# Mutating a nanobody against an FCP1 homology domain-containing protein

The target is an FCP1 homology domain-containing protein from the Telluria group.

Target sequence: MENDDDMRHDTRSLVFLDMDDVLCLDDVHHSGLLLKIFEQTIPDYPEMWQRLVDFGAAENLRQLHAEFKPVYVISSSWATYLDREQMCEALTRTQLQFVVQNLHAEWRTPRALSSSRRDEIEGWLEAHREPSQPFIIIDDSWSGTCLAHSPLALDGHVVLCRSGFGFTKKRLKEACRQLQRQGAVGGSAPRER

Starting nanobody, numbered sequentially rather than by an antibody scheme: QVQLVESGGGLVQAGGSLRLSCAASGRTDIIFTMAWFRQAPGKEREFVAAVNREGGTNYADSVKGRFTISRDNAKNTVFLQMNSLKPEDTAVYYCAAGLSDKRSTNPAAYKYWGQGTQVTVSS

Here is the predicted structure of the unmutated complex.
Amino acid sequence: MENDDDMRHDTRSLVFLDMDDVLCLDDVHHSGLLLKIFEQTIPDYPEMWQRLVDFGAAENLRQLHAEFKPVYVISSSWATYLDREQMCEALTRTQLQFVVQNLHAEWRTPRALSSSRRDEIEGWLEAHREPSQPFIIIDDSWSGTCLAHSPLALDGHVVLCRSGFGFTKKRLKEACRQLQRQGAVGGSAPRER
Amino acid sequence: QVQLVESGGGLVQAGGSLRLSCAASGRTDIIFTMAWFRQAPGKEREFVAAVNREGGTNYADSVKGRFTISRDNAKNTVFLQMNSLKPEDTAVYYCAAGLSDKRSTNPAAYKYWGQGTQVTVSS
């Protein structure tokens, strides 16, 4: 029995990860600059990378990762104009290497097949989700408008961040509860009570 | 890769109505947010309204209740219905399109811009 085949049937939790208004909160150094930098129409400069991702939001995502060790699928407009290599570079430059290291082979939701964030995510789930695989969607009330009262939300899969606040400690607790209710376990299971 | 063409501007009496249209062409599959900005002579360009693919909307306080933004995804067209127009609404109105699905009133979030259409409201 090969270990690689066993890992392909791994039922690790999935996190559908939005970037804007979840991790990227800065009004000046925001994702609108990314395409210009990668197209070389403006110079690459360190402050953009230092400010693009909110430190607090990233630390909360690190905490989620430490507990559940999920696999990430990028559910963001960034994936429309960045390829995988560019996305991984942006994630690395913003100190999110753990997302890069745990990115799903089908790393992004479909861009060309959907009119809504919900359709994009449901399409990915239908095509690639392992049976009974736990998952959550971390999005915001602007890009995730259609998620708020969807069957996905009612079934406990959606965490919606507020505009301007992003992935707070409160949203982290909500994400953890939703994964726990689905029976998700990470690299170290919590003590039973 | 994206072109935006505004239409529907013109001269209108105070209290009147006007409907602006903006047609997008080219790589419209990468457009997530469409918006209207306006610029009066001697002033900075200011946010008016935005709509995302799913119909979520955001309005500047100065136009709430009077202006309605809408979007026809099949025709890649955004509209701005402007009611109860005031002389202070006089400006060049610009259509803008953004790759970022961030809720933003900052022009830097919008990569593609139209040439603008003049709206003049006389008293």

All structures and binding outcomes described here are computed rather than measured.

## Trial 1: R53→F and E54→Q

The CDR2 mutations R53→F and E54→Q leave the ranking essentially unchanged. F53 rests against target R111 and L113, where arginine made only glancing contact. Q54, however, gives up the glutamate's packing against target S116 and C146 and its hydrogen bonds to the backbone of target R117 and C146. Gain and loss may cancel, and the starting design remains the current lead.

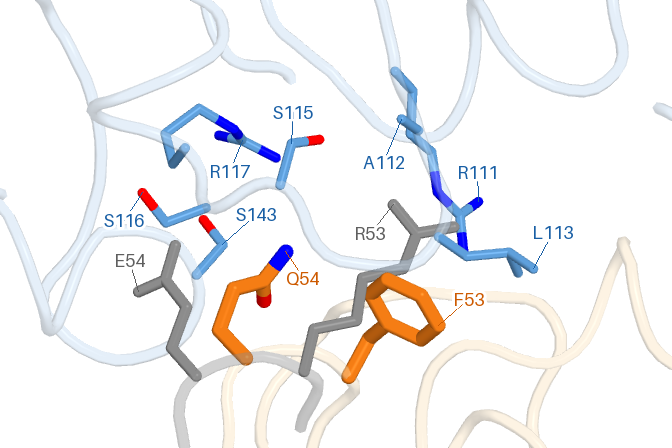
R53→F and E54→Q near target R111, L113 and R117, with old side chains in gray, new ones in orange and target residues in blue. Dashes in these pictures mark polar contacts in a single prediction; the discussion ignores those that don't recur across predictions.

## Trial 2: G56→S and A108→R

With G56→S in CDR2 and A108→R in CDR3, the design comes out far ahead in the prediction. Both original residues only graze the target. S56 now packs against target W142 and hydrogen-bonds to its backbone, while R108 lies against target V28 and makes a backbone hydrogen bond to target H30.

These larger side chains appear to bridge gaps, outweighing the loss of binder S100's hydrogen bond to target D20 and binder D101's salt bridge to target R117. Neither mutation can be credited alone, and both enter the current lead.

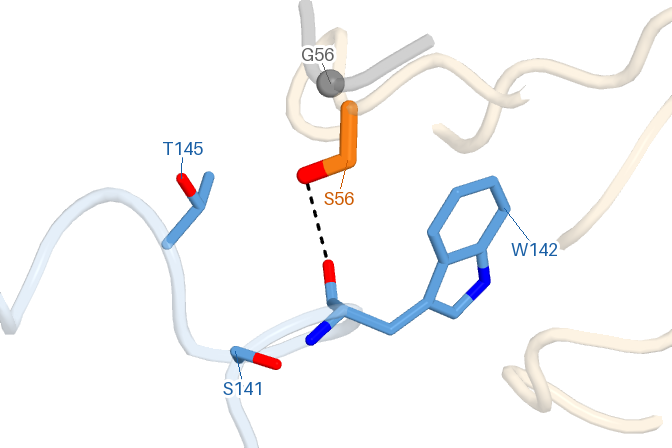
G56→S beside target S141, W142 and T145.

## Trial 3: L99→I and D101→W

The calculation strongly disfavors the CDR3 pair L99→I and D101→W. In the current lead, L99 contacts target G32, while D101 hydrogen-bonds to target W142 and sits against target S143. The mutant cannot be placed reliably, so its contacts are unknown. A bulky indole replacing a small polar side chain is the likelier cause, but both mutations are dropped.

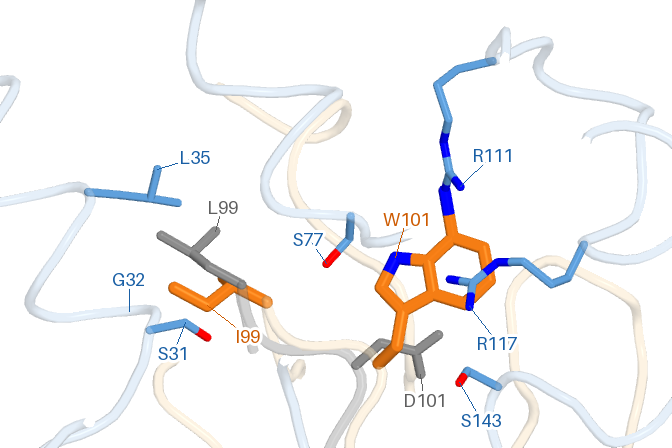
L99→I and D101→W with target G32, L35, R117 and S143.

## Trial 4: N52→F

On its own, N52→F in CDR2 ranks far lower and is discarded. Asparagine packs against target W142 and hydrogen-bonds to its backbone. Phenylalanine cannot supply that side-chain bond and needs more room. Either difference could explain why the model finds no dependable binding arrangement.

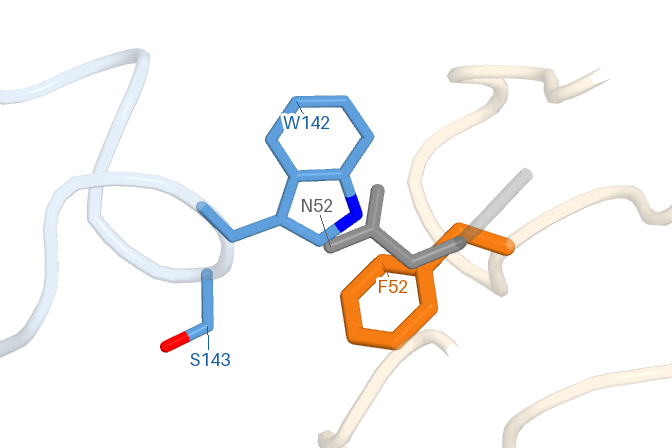
N52→F next to target W142 and S143.

## Trial 5: T33→V

The modelled interface improves with T33→V in CDR1. Threonine hardly reaches target W142, whereas valine packs against it. Exchanging a hydroxyl for a methyl keeps the branched shape and probably offers the indole a better nonpolar partner. Elsewhere, binder K102 gains a backbone hydrogen bond to that tryptophan, and binder A50 loses contact with it. V33 joins the current lead.

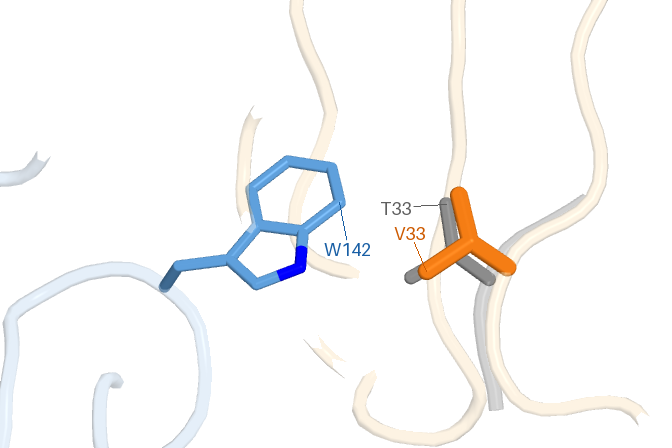
T33→V alongside target W142.

## Trial 6: N52→F and S56→D

Combining N52→F with S56→D in CDR2 has a large negative predicted effect. Both original residues lie against target W142 and hydrogen-bond to its backbone, and no trustworthy complex emerges without them. Since N52→F was already damaging alone, the trial says little about aspartate at position 56. Neither mutation is kept.

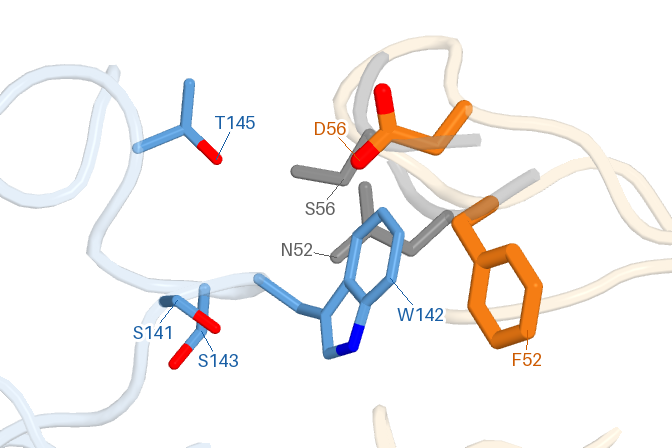
N52→F and S56→D near target W142, S143 and T145.

## Trial 7: L99→I and A109→V

The design carrying L99→I and A109→V in CDR3 ranks higher. Isoleucine, which branches closer to the backbone, keeps leucine's contact with target G32 and adds target Y81. Valine packs against target D27, which the shorter alanine only brushed, and binder E54 gains packing against target R117.

A closer fit at either mutated site could explain the gain, and both mutations are carried forward. That I99 is tolerated here also points toward D101→W as the problem in trial 3.

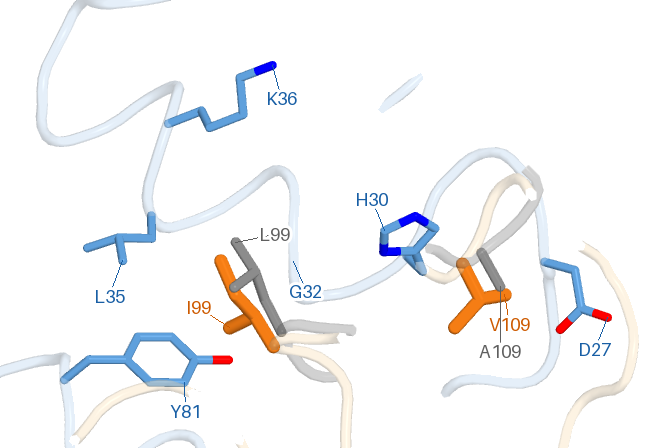
L99→I and A109→V with target D27, H30, G32 and Y81.

## Trial 8: V51→I

V51→I in CDR2 is about neutral in the prediction. Both side chains merely skim target W142, so the extra carbon seems to have little to engage. Binder S100 picks up a contact with target H30 without evident benefit, and the current lead keeps V51.

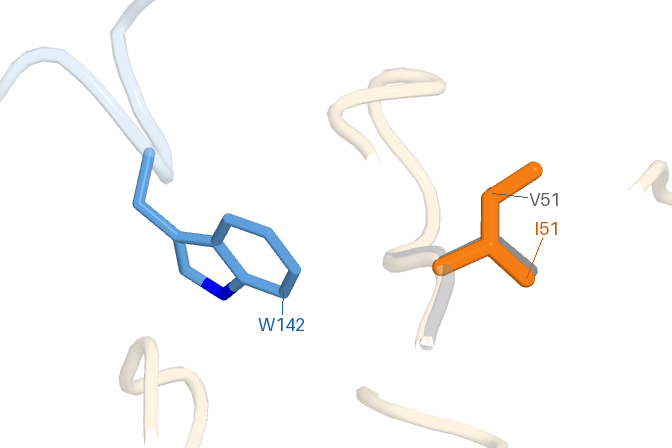
V51→I in the vicinity of target W142.

## Trial 9: T57→N and S100→Y

Together, T57→N in CDR2 and S100→Y in CDR3 come out far behind and are set aside. Position 57 stays at the fringe of target W142. Y100 trades serine's hydrogen bond to target S31 for packing against target D20, D26 and H30 and hydrogen bonds to the backbone of target C24 and D26.

Meanwhile, binder K102 gains packing against target D21 but loses its backbone bond to target W142, and binder I30 leaves target L35. The large ring may unsettle the surrounding fit despite its new contacts.

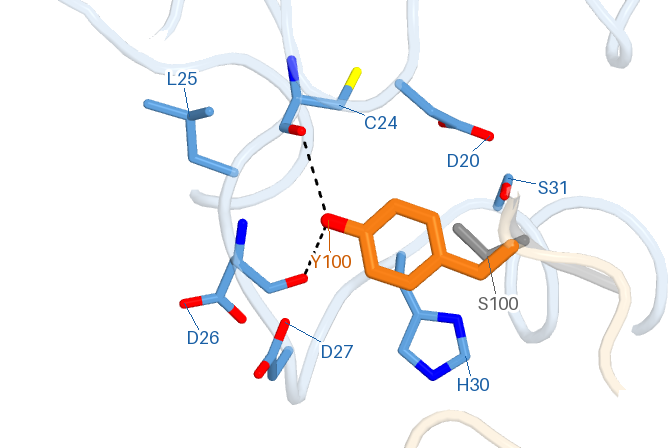
S100→Y among target D20, C24, D26, H30 and S31.

## Trial 10: E54→D and V109→A

The modelled interface deteriorates sharply with E54→D in CDR2 and the reversion V109→A in CDR3. D54 still touches target S116, but loses glutamate's packing against target R117 and S143 and its hydrogen bond to the R117 backbone. A109 largely withdraws from target D27. Both side chains seem too short for their partners, although their shares of the loss cannot be separated. The current lead stands.

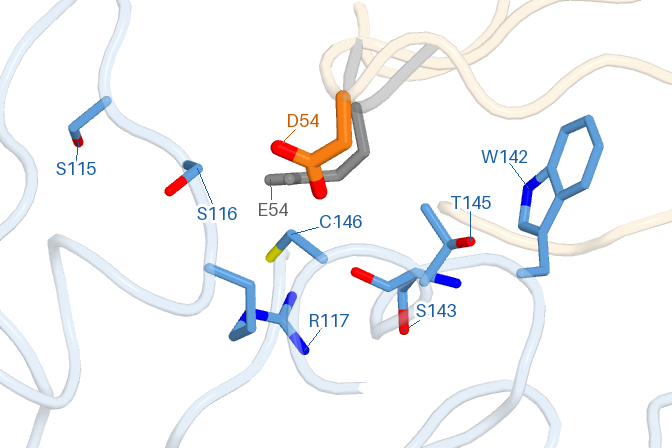
E54→D near target S116, R117 and S143.

## Trial 11: K102→E

The CDR3 charge reversal K102→E is heavily disfavored by the calculation. Lysine forms salt bridges with target D21 and D27 and hydrogen-bonds to the backbone of target L25 and D26. Glutamate loses these interactions and brings negative charge close to target D20, D21 and D27, although the backbone bond to target W142 survives. Repulsion in place of attraction is the likely explanation, and K102 stays.

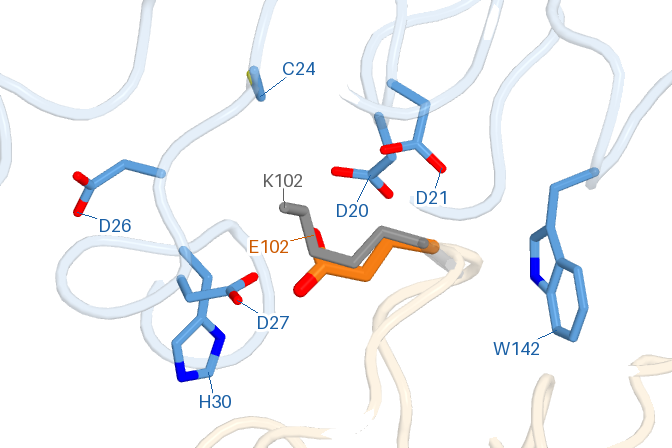
K102→E with target D20, D21, D27 and W142.

## Trial 12: K102→D

K102→D also ranks below the current lead, though by less than glutamate did. Aspartate likewise forfeits the salt bridges and sits near the negative charges of target D20 and D21. It does, however, pack against and hydrogen-bond to target H30, and it avoids close repulsion from target D27. These differences may soften the penalty, but lysine is retained.

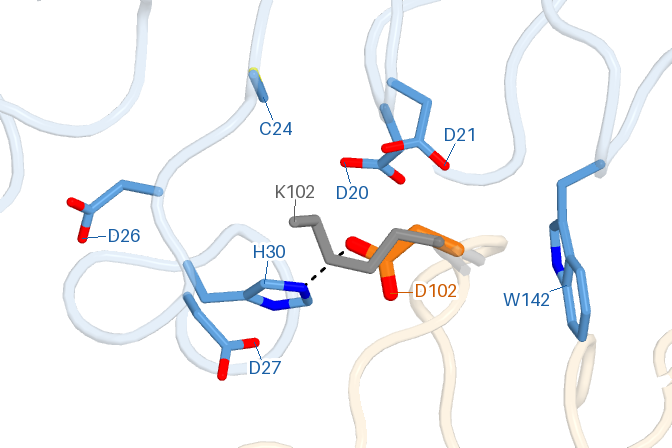
K102→D beside target D20, D21 and H30.

## Trial 13: V51→I and V109→I

Pairing V51→I in CDR2 with V109→I in CDR3 produces a near tie with the current lead. I51 again scarcely meets target W142, while I109 keeps the contact with target D27 and extends to target H30. Position 109 apparently has room for a larger side chain without profiting from it. Neither mutation is adopted.

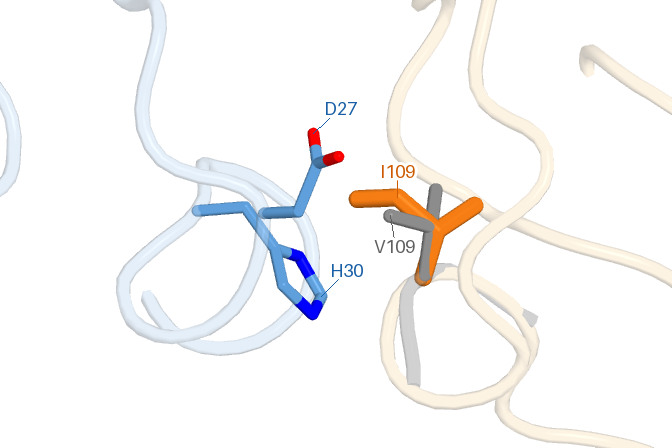
V109→I next to target D27 and H30.

## Trial 14: D101→R and K102→N

The predicted effect of the CDR3 mutations D101→R and K102→N is strongly negative, and both are dropped. In the current lead, D101 hydrogen-bonds to target W142 and, through backbone, to target D20, while K102 pairs with target D21 and D27. The mutant's placement is too uncertain to interpret. Neutral asparagine cannot form salt bridges, and a positive charge one position earlier seems to be no substitute.

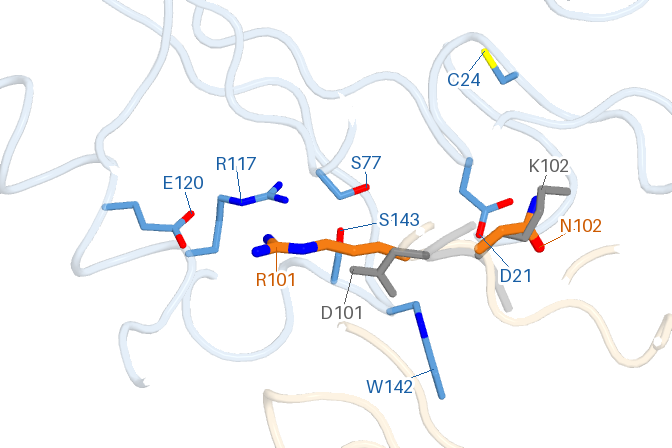
D101→R and K102→N with target D21, R117, E120 and W142.

## Trial 15: S56→V and K102→V

With S56→V in CDR2 and K102→V in CDR3, the design falls far behind in the prediction. V56 touches target W142 and T145 but lacks serine's hydrogen bond. V102 rests against target D20 without lysine's salt bridges or its bonds to target L25 and D26. Nonpolar contact appears to be a poor exchange at one or both sites, so the current lead is unchanged.

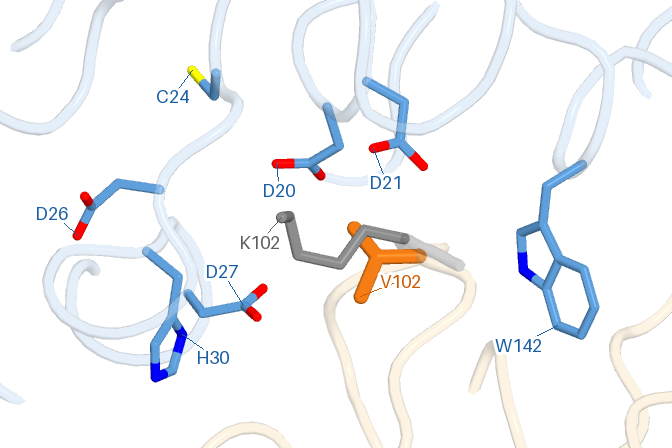
K102→V near target D20, D21, D26 and D27.

## Trial 16: D101→S and R108→E

The CDR3 pair D101→S and R108→E ranks much lower and is not kept. S101 exchanges the hydrogen bond to target W142 for bonds to target D20 and S77. E108 keeps the backbone bond to target H30 but loses contact with target V28, and binder F32 leaves target S77 and T80. Lost packing or negative charge near the target's acidic loop could contribute, but neither mutation is isolated.

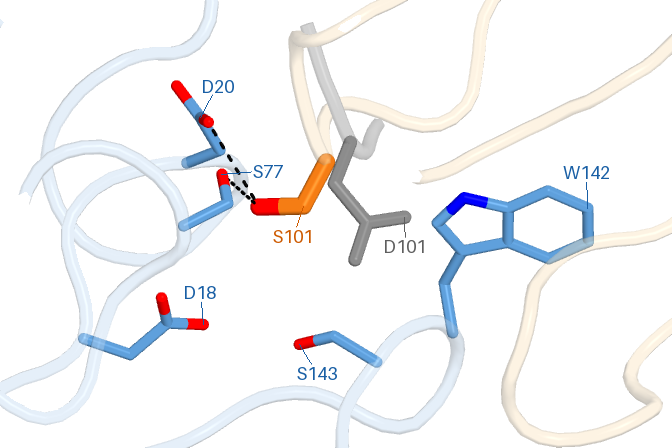
D101→S with target D20, S77 and W142.

## The final design

The best design comes from trial 7 and carries T33→V, G56→S, L99→I, A108→R and A109→V. It ranks far above the starting nanobody, and its interface is predicted with confidence.

Final sequence: QVQLVESGGGLVQAGGSLRLSCAASGRTDIIFVMAWFRQAPGKEREFVAAVNREGSTNYADSVKGRFTISRDNAKNTVFLQMNSLKPEDTAVYYCAAGISDKRSTNPRVYKYWGQGTQVTVSS

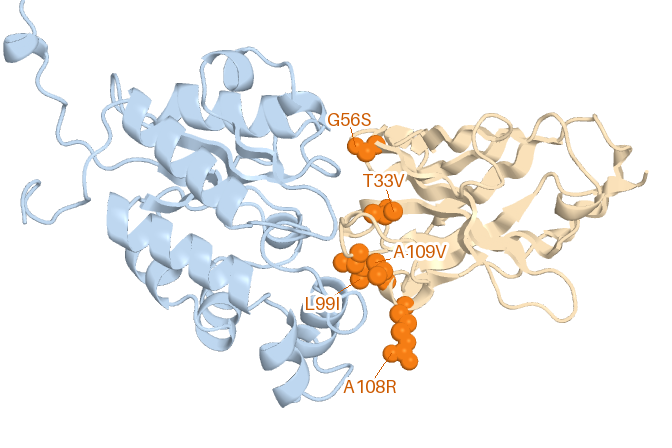
The final complex, with the target in pale blue, the binder in pale orange and side chains that differ from the start as orange spheres.

## What this target wants from a binder

The predictions favor a positive charge facing the target's acidic loop. Binder K102 supplies it, pairing with target D21 and D27. They also favor surrounding target W142 with nonpolar packing from binder V33, hydrogen bonds from the compact polar binder residues N52, S56 and D101, and further contact from binder N58 and R103.

Around these anchors, the preferred binder side chains have enough reach to pack: glutamate at 54, isoleucine at 99, arginine at 108 and valine or isoleucine at 109. The evidence for these, as for positions 56 and 101, comes from paired mutations.

The clearest changes to avoid in the binder are an acid at 102 and phenylalanine at 52, each disfavored alone. The paired trials also argue against large aromatics at 100 or 101, uncharged residues at 102, and shortening 54 and 109 together.